The target was a DUF2147 domain-containing protein from Flavobacteriaceae.

Target sequence: MNKIYVLFTLIIMSNLSLAQDEKLVGTWVGNDKEGILIKFIFDDEGYVTMVSDGVEFGGKKFDVNGISASMKYKTDQSVNPHKVNYLLKDLSGEYPTTTMGGVYQYINDNSIKFRINPNLGESYDRFVDEVDEDTFILKKE

Starting nanobody (both chains numbered sequentially): QVQLQESGGGLVQPGGSLRLSCAASGTTRRLSYAGWYRQAPGKERELVASINGRFARIYAESVEGRFTISRDNVKNTLYLQMNSLKPEDTAMYYCRDLLSDSWGQGTQVTVSS

The predicted pose of the binder on its target:
């Protein structure tokens, strides 16, 4: 009797920790430190597209140096600041899935701060005191 | 039409360093989506490193931790800093603009004692 209750509790807690952040879904727009227009687009199927100066990187299918790829996102809202990981998958299967990622924080309902490590295989786990070149402050469209 | 000119290649001893440059002309557009490729004798041309806007820097596994890709937007120039060079890095190195699919003529890097 007691063992069954413990098992159900663990399963429920495990599933809740894997839930995506539904508030992230949509388009977030701003500029980088050089004044380049930046968009982060999170869809409701778990794909993410990053746009710099009108050129896309990500989504369900895109080209990365001749390799057909997809990019999904996974959030972890159980930590502060919240974590986001981008999973870059080679659709041919030749290369293993690579991650990159960082942290995000809502400034308010329509504004968000991201800090994303651009080096594949690396992630940030905190913000820095001064806004650096990998930090983006974006507003929801 | 985008034109790309590589420079900075040469002969270097194992463990040495080189910095390759790729100057873009014929455009005012930034080289924000660009990369370095190499071709050794008898081998296929392979990706060395690419920069994809401000979002992703991608490196071949064989050069990770030793090479760094960067750009200077004022000079519209792409760089490849190559440290801890090995004989296996010997190749012709090419710059590529990913948006126009334009290639430079290449610069030779030879790592030999």
């Amino acid at each position: 009797m007691n063992k069954i209750y413990v098992l159900f509790t663990l399963i429920i807690m495990s599933n809740l920790s894997l839930a995506q952040d539904e508030k992230l879904v949509g388009t977030w727009v701003g500029n980088d430190k050089e004044g380049i227009l930046i968009k982060f687009i999170f869809d409701d199927e778990g794909y993410v597209t990053m746009v710099s100066d009108g050129v896309e990187f990500g989504g369900k299918k895109f080209d990365v140096n001749g390799i057909s790829a997809s990019m999904k996102y996974k959030t972890d809202q159980s930590v502060n600041p919240h974590k986001v990981n981008y999973l870059l998958k080679d659709l041919s299967g030749e290369y293993p899935t690579t991650t990159m990622g960082g942290v995000y924080q809502y400034i308010n309902d329509n504004s968000i701060k991201f800090r994303i490590n651009p080096n594949l295989g690396e992630s940030y786990d905190r913000f820095v005191d001064e806004v650096d070149e990998d930090t983006f402050i974006l507003k929801k469209e | 039409q985008v034109q790309l000119q590589e420079s900075g290649g040469g002969l270097v001893q194992p463990g040495g360093s080189l910095r390759l440059s790729c100057a873009a002309s014929g455009t005012t557009r930034r080289l924000s989506y660009a990369g370095w490729y190499r071709q050794a004798p008898g081998k296929e041309r392979e990706l060395v490193a690419s920069i994809n806007g401000r979002f992703a820097r991608i490196y071949a596994e064989s050069v990770e931790g030793r090479f760094t890709i960067s750009r200077d937007n004022v000079k519209n120039t792409l760089y490849l800093q190559m440290n801890s060079l090995k004989p296996e890095d010997t190749a012709m190195y090419y710059c590529r603009d990913l948006l126009s699919d334009s290639w430079g003529q290449g610069t030779q890097v030879t790592v030999s004692s």

All structures and outcomes described here were computed, not measured.

The first design made the mutation N52Y in the binder's CDR2, where asparagine had rested against target F57. Under N52Y, the predicted affinity moved upward. The tyrosine kept that contact, reached target V64 and hydrogen-bonded to the backbone of target N65. Binder F55 also met target F57, although binder S50 lost its hydrogen bond to N65. A ring tipped with a hydroxyl probably suited this mix of nonpolar surface and exposed backbone. This design became the incumbent.

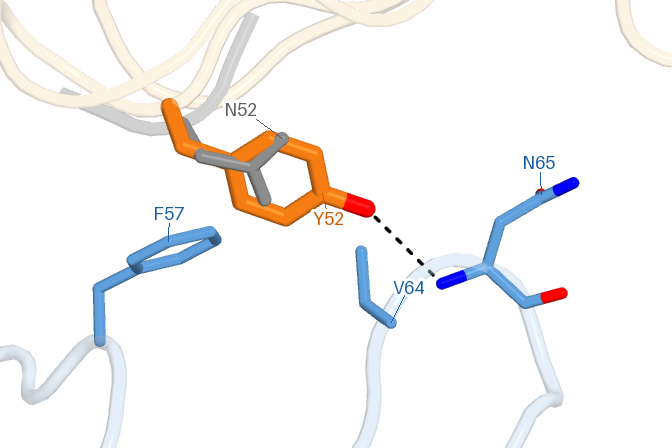
N52Y with target F57, V64 and N65, showing the old side chain in gray, the new one in orange and target residues in blue. The close-ups each come from a single predicted structure, whose polar contacts are dashed; the description keeps to bonds found in a majority of the models.

Y52L replaced that tyrosine, which spanned target F57, V64 and N65, with leucine. With Y52L in place, the binder was predicted to bind worse. Of the three partners, leucine retained only F57, suggesting that hydrophobicity could not substitute for the tyrosine's reach and hydroxyl.

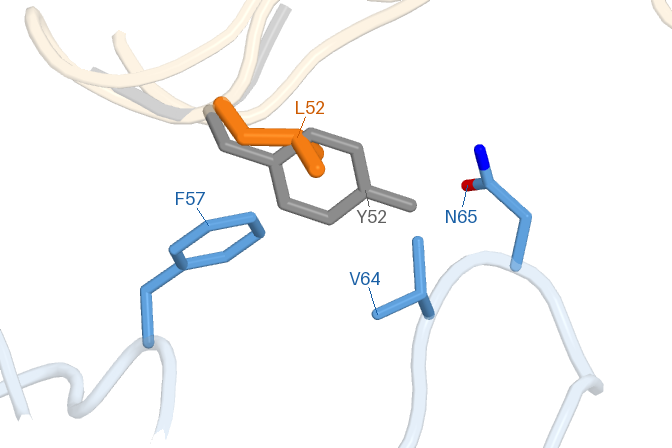
Y52L with target F57, V64 and N65.

A56S added a hydroxyl to a CDR2 alanine that lay against target F57. In its presence, modelled binding appeared greatly diminished. Serine still touched F57, so the contacts did not explain the loss. One possibility is that the hydroxyl shed water beside the aromatic ring without finding a new partner.

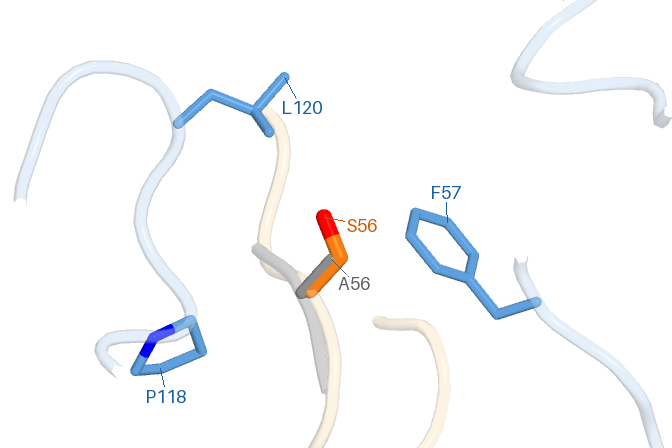
A56S with target F57, P118 and L120.

Y52E put an acid in place of the tyrosine that contacted target F57, V64 and N65. Taken alone, this variant was expected to bind far less tightly than the incumbent. Glutamate touched F57 and hydrogen-bonded to N65, but lost V64 and the bond to the backbone. Placing a charge against nonpolar side chains probably added to the cost of removing the ring.

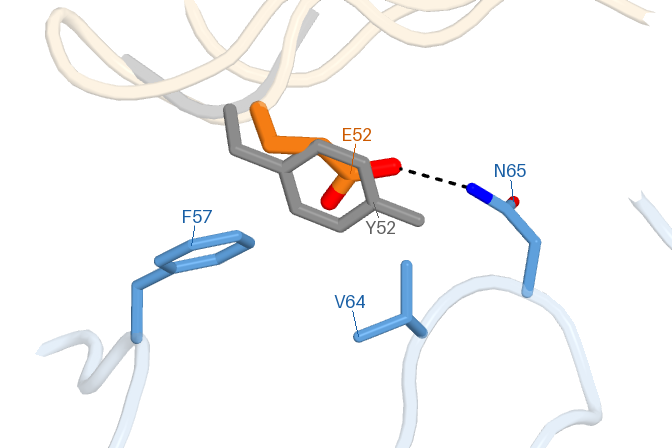
Y52E with target F57, V64 and N65.

In CDR1, Y33N changed a tyrosine that leaned on target V55. Under this mutation, the computed affinity moved downward. Asparagine only grazed V55, binder L99 lost its contact with the same valine, and binder R30 gave up a salt bridge to target E34. A polar amide may have been a poor neighbor for the valine, and no new contacts offset the losses.

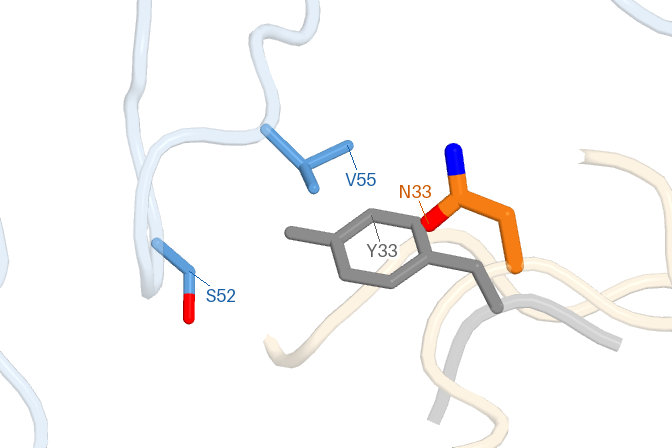
Y33N with target S52 and V55.

L31I altered a CDR1 leucine that had no lasting contact with the target. With isoleucine in place, the binder plausibly bound about the same, according to the prediction. The new residue was equally uninvolved. Binder R54 gained salt bridges to target E34 and E133 while binder R30 lost its bridge to E34, and such exchanges may have balanced out. The incumbent kept its leucine.

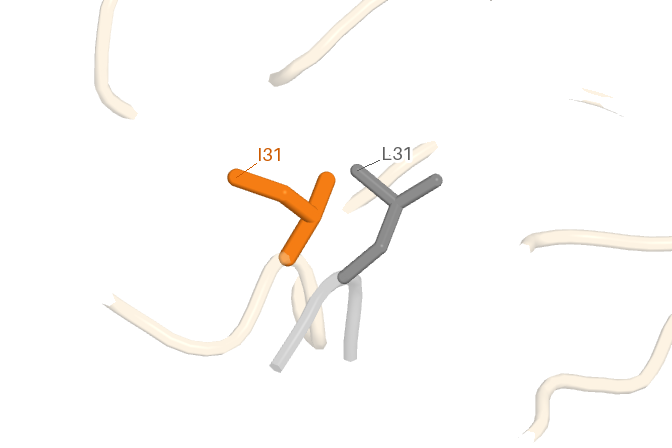
L31I, with no target residue near enough to be drawn.

G53A gave a methyl group to a CDR2 glycine that lacked any steady partner on the target. In its presence, predicted binding appeared enhanced. Alanine merely brushed target S52, but binder Y33 gained a hydrogen bond to the backbone of target V55, and binder R57 settled against target P118. Because alanine restricts the backbone more than glycine does, it may have steadied the loop. G53A joined N52Y in the incumbent.

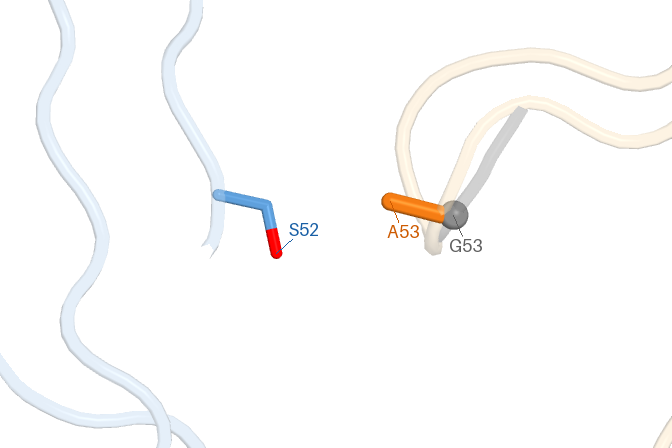
G53A with target S52.

F55E replaced the CDR2 phenylalanine nestled among target I38, F40, M50, V51, S52, F57 and F136. The variant was expected to bind less tightly than the incumbent. Glutamate hydrogen-bonded to the backbone of S52 but lost I38, F40 and F136, and binder Y33 came away from target V55. New polar contacts, including those from CDR1 to target D53, apparently could not repay the loss of a ring from this largely hydrophobic patch of strands.

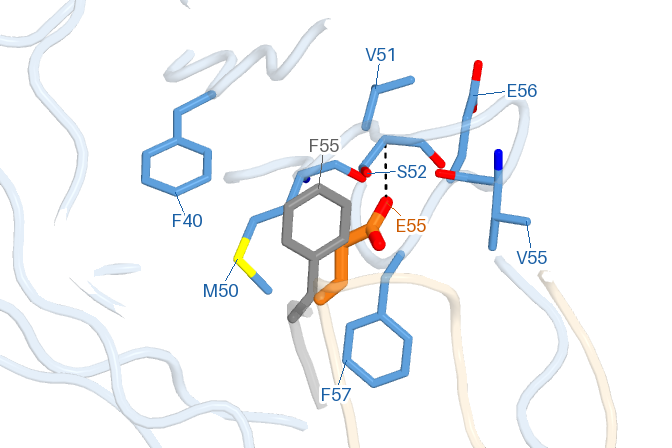
F55E with target F40, M50, V51, S52, V55, E56 and F57.

Y59F removed the hydroxyl from a CDR2 tyrosine that just skimmed target N119. Under Y59F, the modelled affinity hardly moved. Phenylalanine made the same marginal contact, suggesting that the hydroxyl had contributed little, and the incumbent stood.

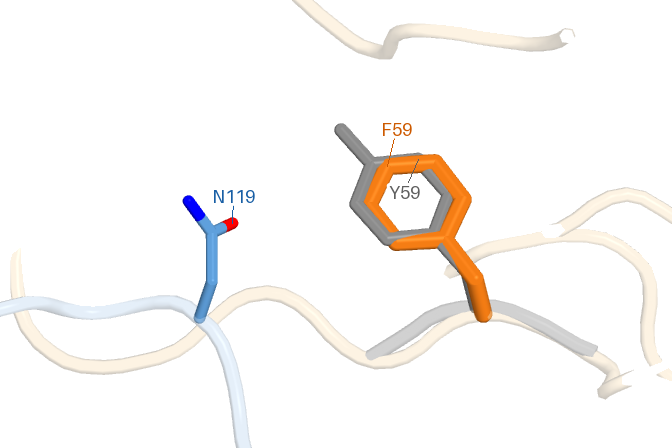
Y59F with target N119.

In CDR3, L98F enlarged a leucine that made no regular contact with the target. With L98F in place, the binder was predicted to bind about as well as before. The ring found no partner either, probably because the position lay outside the interface. The mutation was not retained.

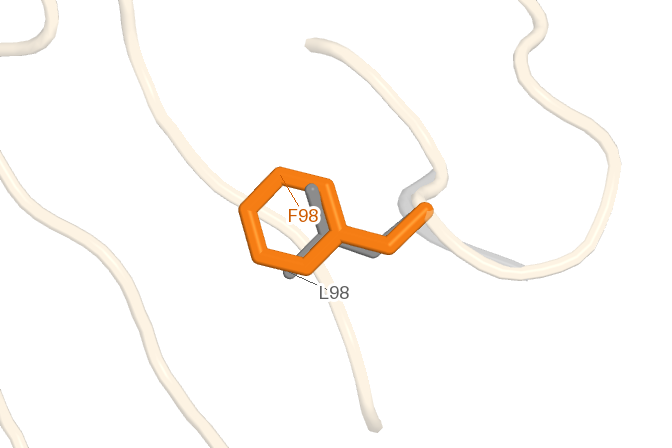
L98F, with no target residue near enough to be drawn.

I58L shifted the branch point of a CDR2 side chain that sat against target L120. In its presence, computed binding appeared essentially unaffected. Leucine preserved the contact, so this nonpolar pairing seemed to tolerate either shape. Isoleucine stayed in the incumbent.

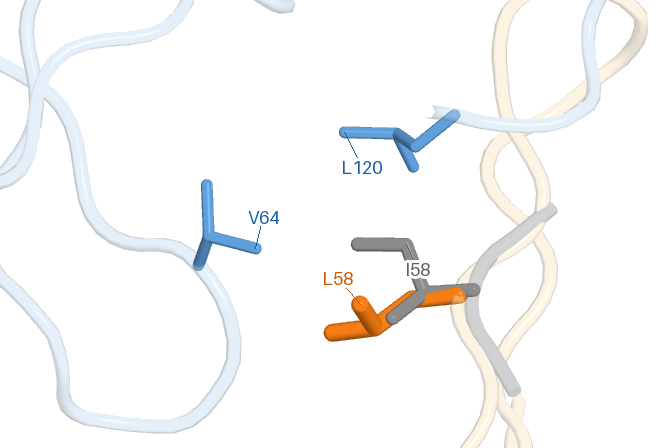
I58L with target V64 and L120.

Y33E exchanged the CDR1 tyrosine, which by then both touched target V55 and hydrogen-bonded to its backbone, for glutamate. Taken alone, this mutation was expected to loosen binding relative to the incumbent. Glutamate scarcely reached V55, binder L99 lost its hold on that residue, and binder R30 moved its salt bridge from target E34 to D53. Like the earlier amide, a carboxylate was probably ill suited to the valine's surroundings.

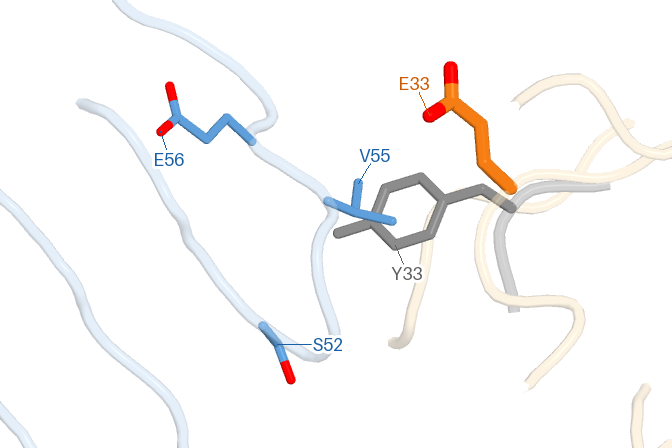
Y33E with target S52, V55 and E56.

Y33A cut the same tyrosine, with its side-chain contact and backbone hydrogen bond to target V55, down to a methyl group. Under Y33A, the predicted affinity moved upward. Alanine had only a glancing contact with V55, but its neighbors engaged target D53. Binder S32 hydrogen-bonded to that residue's backbone, and binder R30 lay against it and formed a salt bridge, giving up the one to target E34. Binder F55 also lost touch with target F136. The same salt-bridge switch had accompanied Y33E, so it could not alone explain the gain. More likely, a small nonpolar residue let CDR1 settle against the target without burying a polar group. This design became the incumbent.

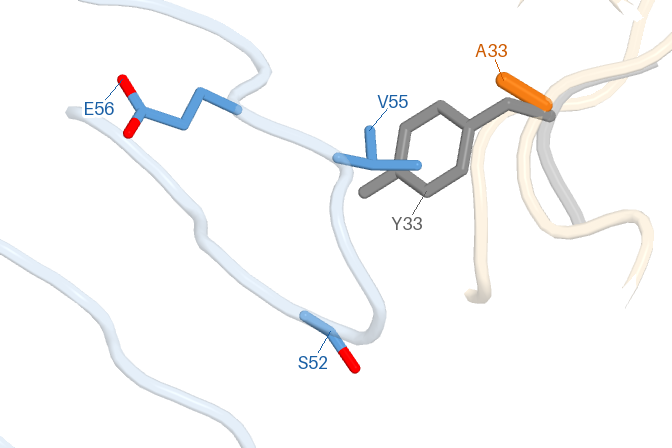
Y33A with target S52, V55 and E56.

L99T changed a CDR3 leucine that now only brushed target D53 and G54. With threonine in place, predicted binding was much the same. The new side chain made no persistent contact with the target, suggesting that the leucine's light touch had been dispensable. The incumbent was unchanged.

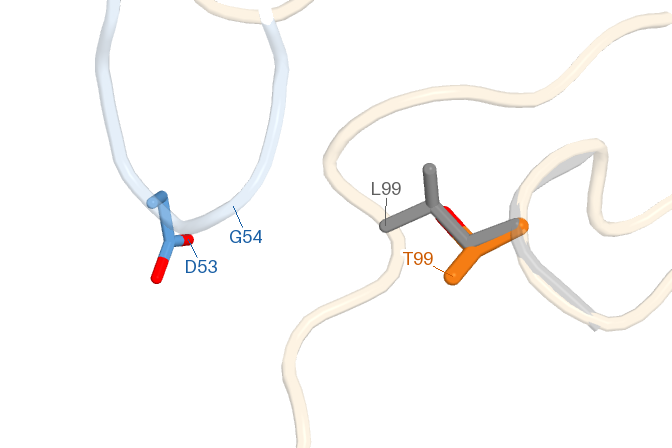
L99T with target D53 and G54.

A33D introduced aspartate where the binder's alanine had lightly touched target V55. In its presence, modelled binding appeared sharply diminished. Aspartate engaged V55 no more closely, while binder R30 and S32 ceased to nestle against target D53, and S32 lost its hydrogen bond to the D53 backbone. A negative charge near both a valine and an acidic loop probably disturbed the fit that alanine had allowed.

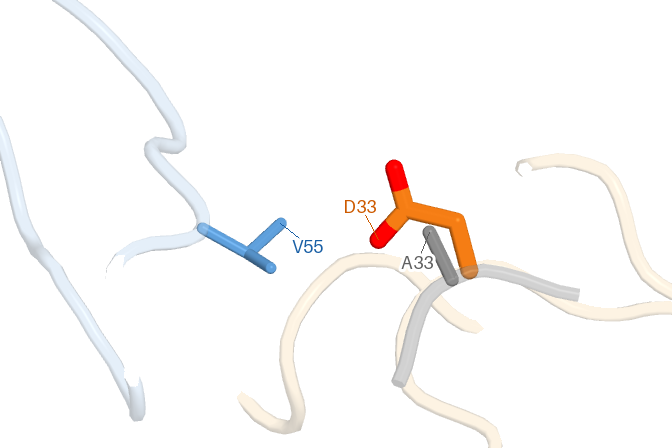
A33D with target V55.

The best design therefore carried Y33A, N52Y and G53A. It was predicted to bind far better than the starting nanobody, and its interface was modelled with confidence.

Final sequence: QVQLQESGGGLVQPGGSLRLSCAASGTTRRLSAAGWYRQAPGKERELVASIYARFARIYAESVEGRFTISRDNVKNTLYLQMNSLKPEDTAMYYCRDLLSDSWGQGTQVTVSS

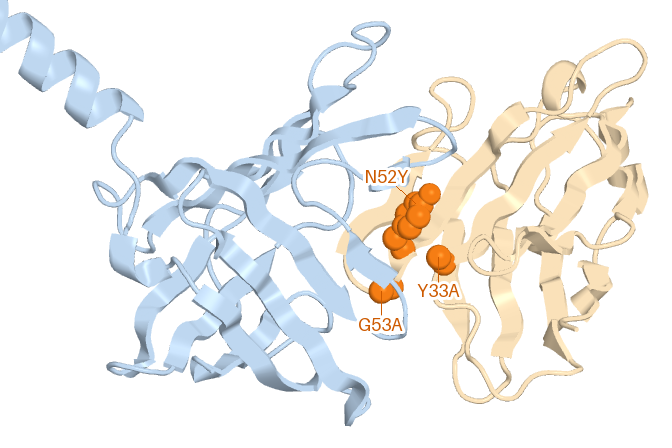
The whole final complex, with the target in pale blue, the binder in pale orange and the side chains changed by Y33A, N52Y and G53A as orange spheres.

Against this target, the predictions favored an interface centered on two aromatic residues in CDR2. Binder F55 covered the patch around target I38, F40, M50 and V51, while binder Y52 lay across target V55, F57 and V64 and hydrogen-bonded to N65. Around them, alanine was the preferred residue among those tried at binder positions 33, 53 and 56, and either isoleucine or leucine served at 58. Binder R30 paired with target D53, and binder R54 with target D32, E34 and E133, suggesting a role for positive charge, although neither arginine was mutated. The substitutions at binder positions 31, 59, 98 and 99 mattered little. The predictions argued against acids at 33, 52 or 55, against leucine in place of the tyrosine at 52, and against even the neutral polar side chains of asparagine at 33 and serine at 56.